# Tuning a nanobody against a mycobacterial oxidoreductase

Our target was a deazaflavin-dependent oxidoreductase of the nitroreductase family, from an unclassified Mycobacterium.

Target sequence: MAGSKYWYTALLRHTGRRSGKSYATPLMAMRVRDGFLIALPYGTNVDWLRNVQVAGRASLQLRGQTYEVADPVIVDPATALPQLSATMRNAIRWLGVKNYLKLRRASTAITSAPGFPFDSA

Starting nanobody: QVQLQESGGGLVQPGGSLRLSCAASGLTSSIKAMGWFRQAPGKEREFVAMIKLKDGRTDYADSVKGRFTISRDNGKNTVYLQMDSLKPEDTAVYYCAALRLLPPTDNAAGIRISWGQGTQVTVSS

Computed backbone of the complex, before any changes:
């Protein structure tokens, strides 16, 4: 397969829990069947994650498509890794990350955005 | 940013050997592990081997254990895959991968994966 979308940086848009301002955080989002997983190599005490947890929702931009995501849940590797493709699972397990953020896709109603699972570039 | 340069692929007879090399350049301080994946025509890319750069711990796919050895250049960001007892089913494009962990910031989750361009390995009589 030409270039994998699974390896691209996503942009997570979230609202500051104190300021009310919008922020955008670049991160690697790993696509799964019903949403996204994000590895948390520095634990759960980071501002962007706290913002998402307080709001319960966020917006995730990946390859020109925007997804509304919701219901943030912190999960362990035993829950997270089986949801990943074998390729991604084998790559990410090397880091020994103990916490993952699961975000459920709240809507897929993105008008005619190109190539959701494909990149022909 | 990290660039990966692969070399060492080629055509070999069954039972033969090849040694692949992958040199990393750029923001190499972010690299925590390097390894190899392969992709045969019509198949998904699959894990072959990896080495953690800090402690040298290795891992292998079951299909290559005992035949392939991953190692690294001391003090450098170059890894090698020694492939012995090659079989026709080892035929694939072999891709180097670098798993990177960037410094933490309030505004970034720091995991990135860099891929090489691939080098063809063909095992055929």
């Amino acid at each position: 397969m030409a270039g994998s979308k699974y390896w691209y940086t996503a942009l997570l848009r979230h609202t500051g829990r104190r300021s009310g301002k919008s922020y955008a955080t670049p991160l690697m989002a790993m696509r799964v069947r019903d949403g996204f997983l994000i590895a948390l190599p520095y634990g759960t005490n980071v501002d962007w994650l706290r913002n998402v947890q307080v709001a319960g929702r966020a917006s995730l931009q990946l390859r020109g498509q925007t997804y509304e995501v919701a219901d943030p849940v912190i999960v362990d590797p035993a829950t997270a890794l089986p949801q990943l493709s074998a390729t991604m699972r084998n790559a990410i397990r090397w880091l020994g990350v103990k916490n993952y953020l699961k975000l459920r896709r709240a809507s897929t109603a993105i008008t005619s955005a190109p190539g959701f699972p494909f990149d022909s570039a | 940013q990290v660039q990966l340069q692969e070399s060492g692929g080629g055509l070999v007879q069954p039972g033969g050997s090849l040694r692949l090399s992958c040199a990393a350049s750029g923001l190499t301080s972010s690299i925590k592990a390097m390894g190899w994946f392969r992709q045969a025509p019509g198949k998904e890319r699959e894990f072959v081997a990896m080495i953690k750069l800090k402690d040298g711990r290795t891992d292998y796919a079951d299909s290559v254990k005992g035949r392939f050895t991953i190692s690294r250049d001391n003090g450098k960001n170059t890894v090698y895959l020694q492939m012995d007892s090659l079989k026709p089913e080892d035929t694939a494009v072999y891709y180097c991968a670098a798993l990177r962990l960037l410094p933490p910031t309030d505004n970034a989750a720091g995991i990135r994966i860099s891929w090489g361009q691939g080098t063809q390995v063909t095992v055929s009589s």

Every structure and every effect on binding here was a computer prediction, and none was measured.

## Trial 1: L102Y and A109I

We began in the binder's CDR3 loop, with L102Y and A109I. L102 had made a backbone hydrogen bond to target Y42, while A109 rested against target L27 and W48.

This variant was expected to be a much weaker binder than the starting design, which remained our reference, the best design so far. It could not be placed reliably on the target, so crowding by the larger side chains was only a guess.

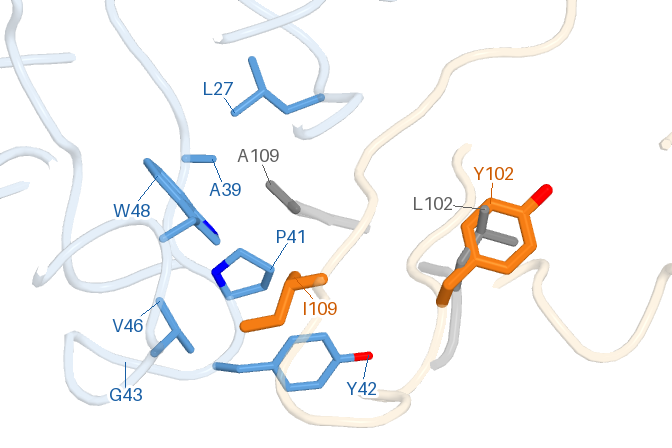
A109I and L102Y laid onto the earlier pose near target L27, Y42 and W48, with old side chains gray, new ones orange and target residues blue. Here and below, any dashes link polar atoms that lie close in one sampled model; the discussion ignores those that don't recur across predictions.

## Trial 2: L99R and N107E

Next came two new charges, L99R and N107E. Binder L99 had leaned on target L95, and N107 only grazed target T25 and P26.

The result was expected to be a weaker binder, and its position was uncertain. An arginine beside a greasy leucine could have been costly, though the glutamate may have contributed.

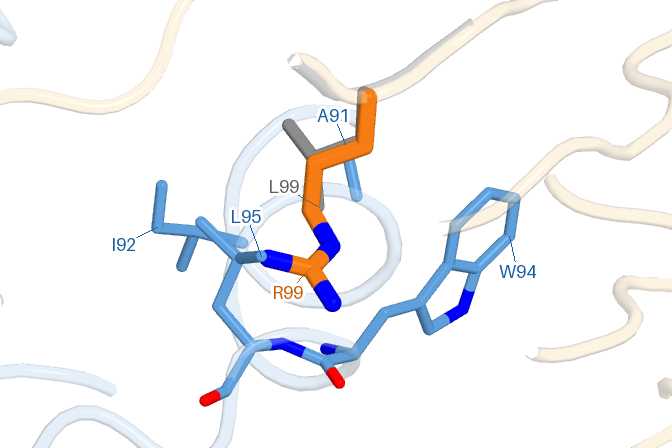
L99R laid onto the earlier pose, beside target A91, I92, W94 and L95.

## Trial 3: L101Y and D106E

L101Y replaced a leucine lying against target P41 and Y42. D106E lengthened an acidic side chain that sat close to another negative charge, target D47.

Together they were expected to make a weaker binder. No dependable arrangement emerged, but tyrosine may have been too bulky, and glutamate kept the potentially repulsive charge.

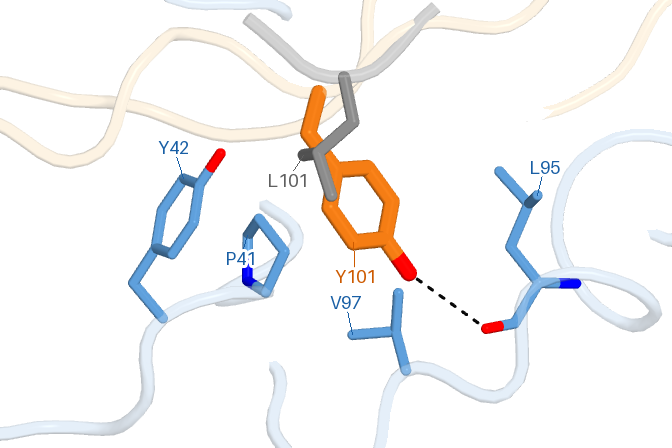
L101Y with target P41, Y42, L95 and V97.

## Trial 4: K32Y and L102W

K32Y changed a CDR1 lysine that touched target L95, and L102W changed the residue with the backbone bond to target Y42.

A much weaker binder was expected, with no trustworthy model of the complex. A larger side chain does not itself improve a backbone bond, and tryptophan might have disturbed the loop presenting it, but K32Y could also have been responsible.

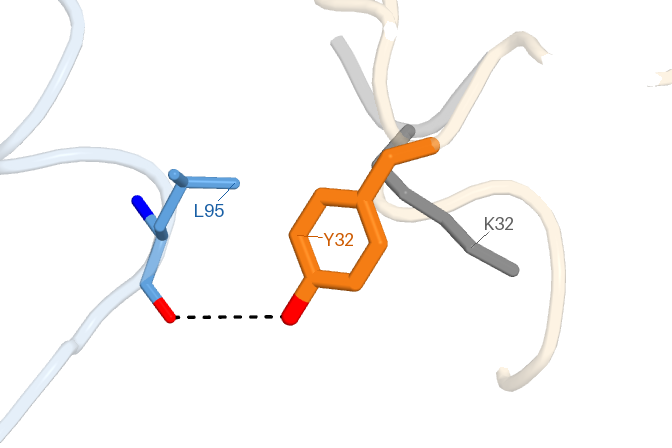
K32Y beside target L95.

## Trial 5: D106E and I111F

Here D106E, near target D47, was paired with I111F. Binder I111 had nestled among target M28, P41, I92 and L95.

This pair was expected to give a weaker binder than the reference. The new contacts could not be established, although a rigid ring plausibly fitted poorly where isoleucine already had close neighbors.

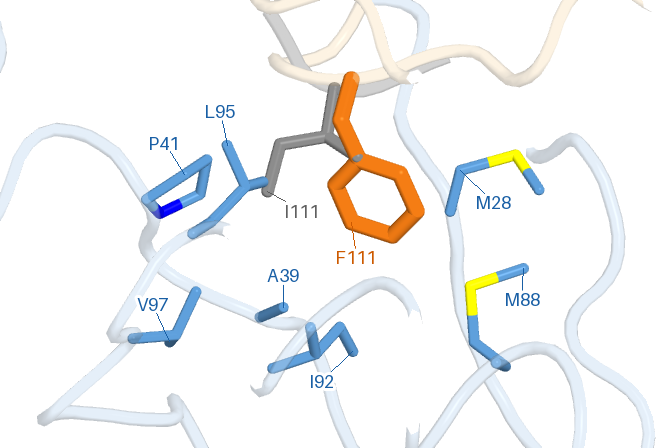
I111F among target M28, P41, I92 and L95.

## Trial 6: N107G and R112S

What about smaller side chains? N107G and R112S trimmed two lightly engaged binder residues: N107 had brushed target T25 and P26, and R112 had skimmed target T9, P26 and L27.

The trimmed design was expected to be a weaker binder. It shifted on the target, with G107 making a backbone hydrogen bond to target W48 and S112 just reaching target Y6. Despite some new packing, binder L101, A109 and I111 lost contact with target Y42, L27 and P41, respectively. Those losses may have outweighed the gains.

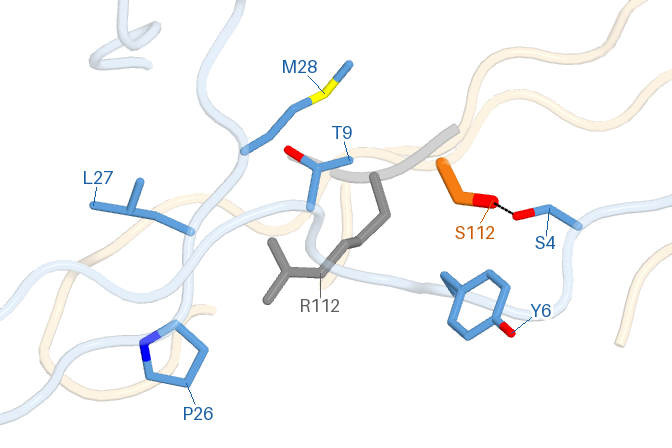
R112S with target Y6, T9, P26 and L27.

## Trial 7: L101Y and P103R

L101Y returned, now alongside P103R. Binder L101 had pressed against target P41 and Y42, whereas P103 only glanced off that tyrosine.

This combination was expected to be a much weaker binder, and it found no convincing placement. Proline restrains a backbone, so removing it may have loosened the loop, on top of any cost from L101Y.

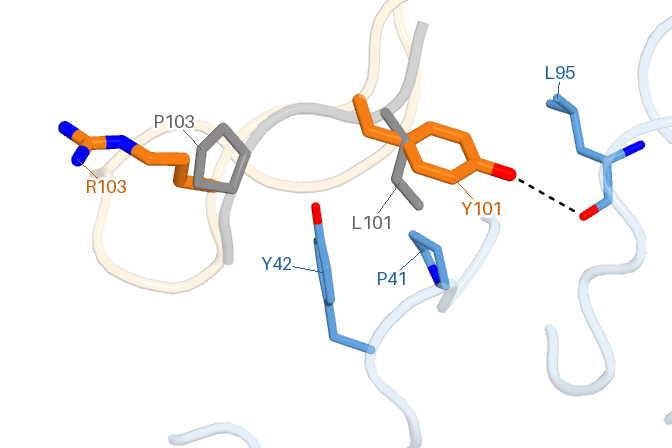
L101Y and P103R near target P41, Y42 and L95.

## Trial 8: A109Y and R112K

A109Y enlarged the alanine beside target L27 and W48. R112K kept a positive charge where arginine had faintly touched target T9, P26 and L27.

The variant was expected to be about as strong a binder as the reference, which stayed in place. In a shifted pose, Y109 formed a backbone-to-backbone hydrogen bond with target P26 and lay against target L27, L40, P41, Y42 and W48. K112 grazed target W7 and M28. However, binder I111 traded target P41 for A39, and binder I113 lost target M28, perhaps offsetting what the ring offered.

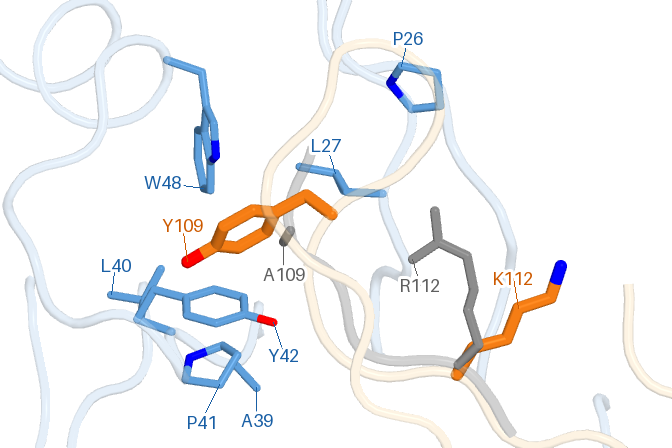
A109Y and R112K with target P26, L27, P41, Y42 and W48.

## Trial 9: M34L and L102I

M34L altered a CDR1 residue with no consistent target contact. L102I moved the side-chain branch at the residue bonded to target Y42.

Although both mutations were conservative, a much weaker binder was expected, and no reliable pose was available to explain it. Branching nearer the backbone might have strained CDR3, or M34L might have disturbed the nanobody's core.

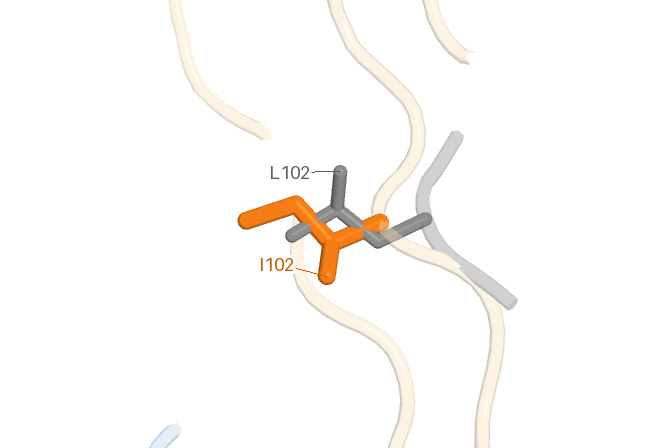
L102I, with no target residue near enough to be drawn.

## Trial 10: L101F and I113L

L101F put a ring at the position facing target P41 and Y42, while I113L reshaped a contact with target W7 and M28.

The design was expected to be a weaker binder, with its docking unresolved. All three variants with an aromatic residue at binder position 101 had now fared poorly, which suggested a shape mismatch, though each carried a second mutation.

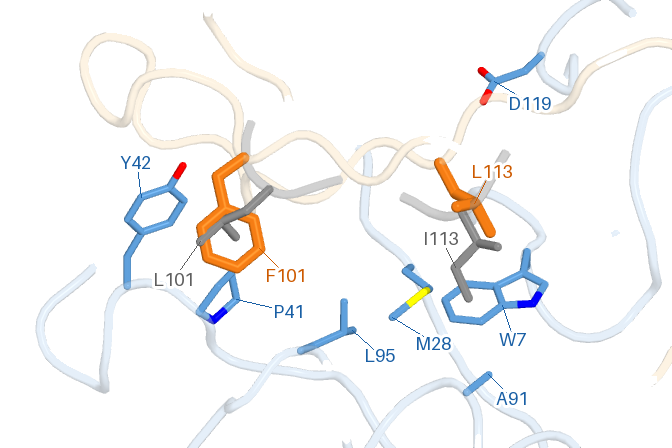
L101F and I113L with target W7, M28, P41 and Y42.

## Trial 11: A109Y and I111A

Now A109Y was combined with I111A. Recall that binder A109 touched target L27 and W48, and I111 sat among target M28, P41, I92 and L95.

This design was expected to be a stronger binder, and it became the reference. Y109 again bonded to the backbone of target P26 and packed against target L27, P41, Y42 and W48, while A111 scarcely reached its old neighbors. Binder F37, L99 and W115 gained contacts with target N90, A91 and T87, respectively, although L101 lost target Y42 and I113 lost target M28.

Why the difference from trial 8? Shrinking position 111 may have let the loop accommodate the tyrosine, but the absence of R112K could also have mattered.

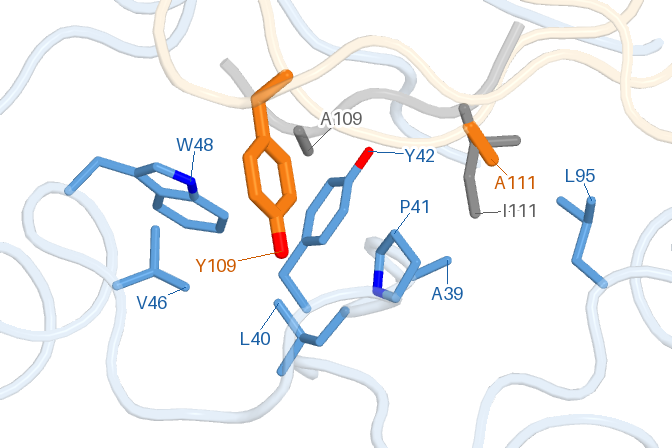
A109Y and I111A with target P41, Y42, W48 and L95.

## Trial 12: L99I and N107G

Onto that reference came L99I and N107G. Binder L99 had been touching target A91 and L95, and N107 was just within reach of target P26.

A much stronger binder was expected, and both mutations were carried forward. I99 kept the leucine's contacts and added target W94, which binder A33 also reached. Binder L101 regained target Y42, and A108 met target P26.

Isoleucine may have fitted the target helix better while glycine let the loop settle. Neither could take sole credit, and trial 6 had shown that N107G did not guarantee a gain.

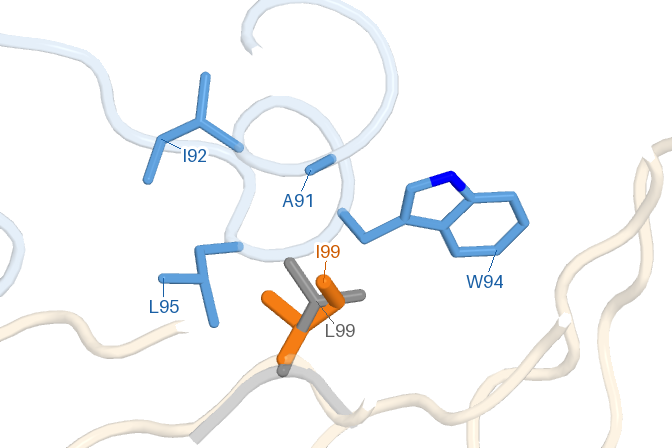
L99I beside target A91, I92, W94 and L95.

## Trial 13: L101M and A108V

L101M offered a more flexible chain where leucine met target P41 and Y42. A108V enlarged the alanine resting on target P26.

Against the updated reference, this was expected to be a much weaker binder, and it was set aside. M101 held target P41 but lost Y42. V108 spread across target P26, L27 and M28, and binder Y109 gained a backbone bond with target M28. Losing the tyrosine contact may have hurt, but the contacts did not readily explain so large a drop.

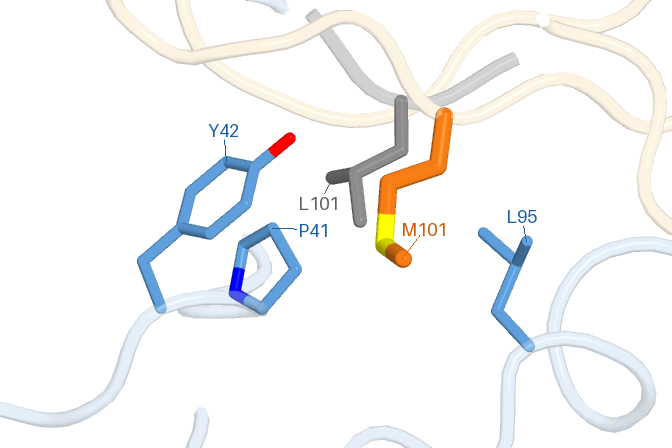
L101M with target P41, Y42 and L95.

## Trial 14: K32I, T58Q and Y109E

K32I, T58Q and Y109E arrived together. Binder K32 had touched target L95, and T58 in CDR2 had brushed target W94. Y109 had bonded to target P26 and lain among target L27, P41, Y42, V46 and W48.

The trio was expected to yield a much weaker binder. I32 and Q58 kept their predecessors' contacts. E109 hydrogen-bonded to target W48 but lost the P26 bond and the packing with L27 and P41. A charge in this largely nonpolar patch was the likeliest cause, though it was not tested alone.

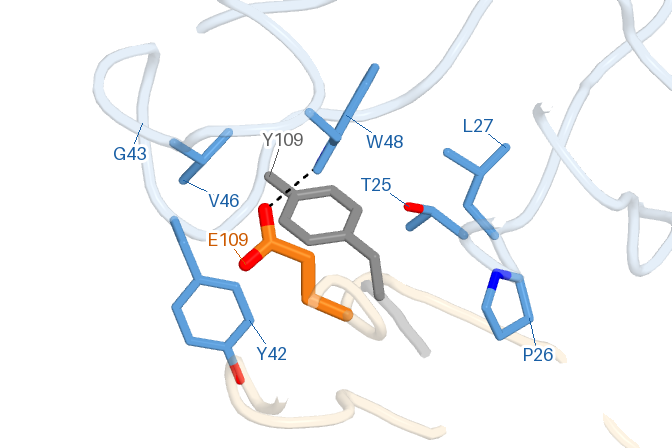
Y109E with target P26, L27, Y42, V46 and W48.

## Trial 15: L101M, D106E and A108V

L101M and A108V were tried again, with D106E. In the reference, L101 lay against target P41 and Y42, A108 touched target P26, and D106 had no persistent target partner.

This time a stronger binder was expected, and it became the reference. M101 kept both target P41 and Y42, and V108 covered target T9, P26, L27 and M28. Binder Y109 and A111 gained backbone hydrogen bonds to target M28 and W7, respectively, while P104 lost target Y42.

Only D106E separated this design from trial 13, so it made the difference in this setting. Yet E106 had no steady target contact either, and the mutation had appeared in two unsuccessful variants. Its effect was probably indirect and dependent on its neighbors, perhaps through loop shape.

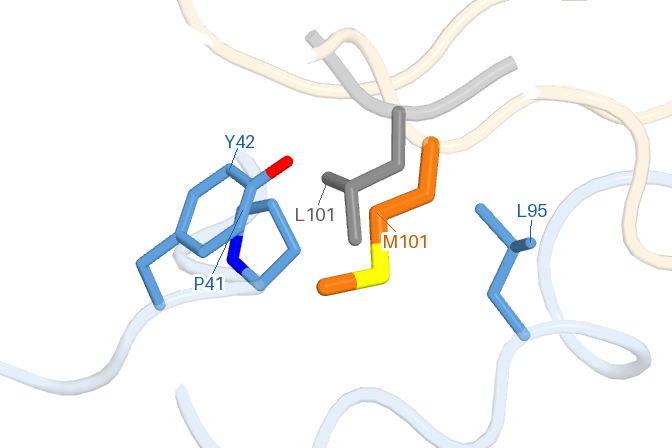
L101M beside target P41, Y42 and L95.

## What this target wanted

The best design came from trial 15 and was expected to be a much stronger binder than the start. It carried L99I, L101M, D106E, N107G, A108V, A109Y and I111A, all in CDR3, and its interface was predicted with confidence.

Final nanobody: QVQLQESGGGLVQPGGSLRLSCAASGLTSSIKAMGWFRQAPGKEREFVAMIKLKDGRTDYADSVKGRFTISRDNGKNTVYLQMDSLKPEDTAVYYCAAIRMLPPTEGVYGARISWGQGTQVTVSS

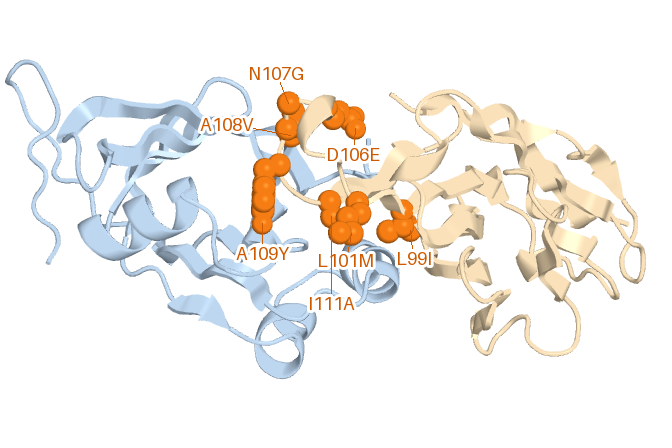
The whole final complex, with the target pale blue, the binder pale orange and side chains that differ from the start as orange spheres.

So what did the predictions favor? On the target's helical stretch from T87 to L95, they favored mostly hydrophobic packing from binder I99, A33, F37, F47 and M50, with a salt bridge from binder D59 to target R93.

Across the target's P26 to M28 strand and its P41 to W48 region, they favored tyrosine at binder position 109, combining ring packing with backbone bonds. Around it in the binder went small residues at 107 and 111, and a nonaromatic hydrophobic chain at 101 that reached target Y42. Binder M101 and V108 were favored only alongside E106.

The predictions disfavored variants that replaced binder L102, put rings at 101 or 111, or brought charge to 99 or 109. Because mutations always came in groups, those preferences applied most safely to combinations.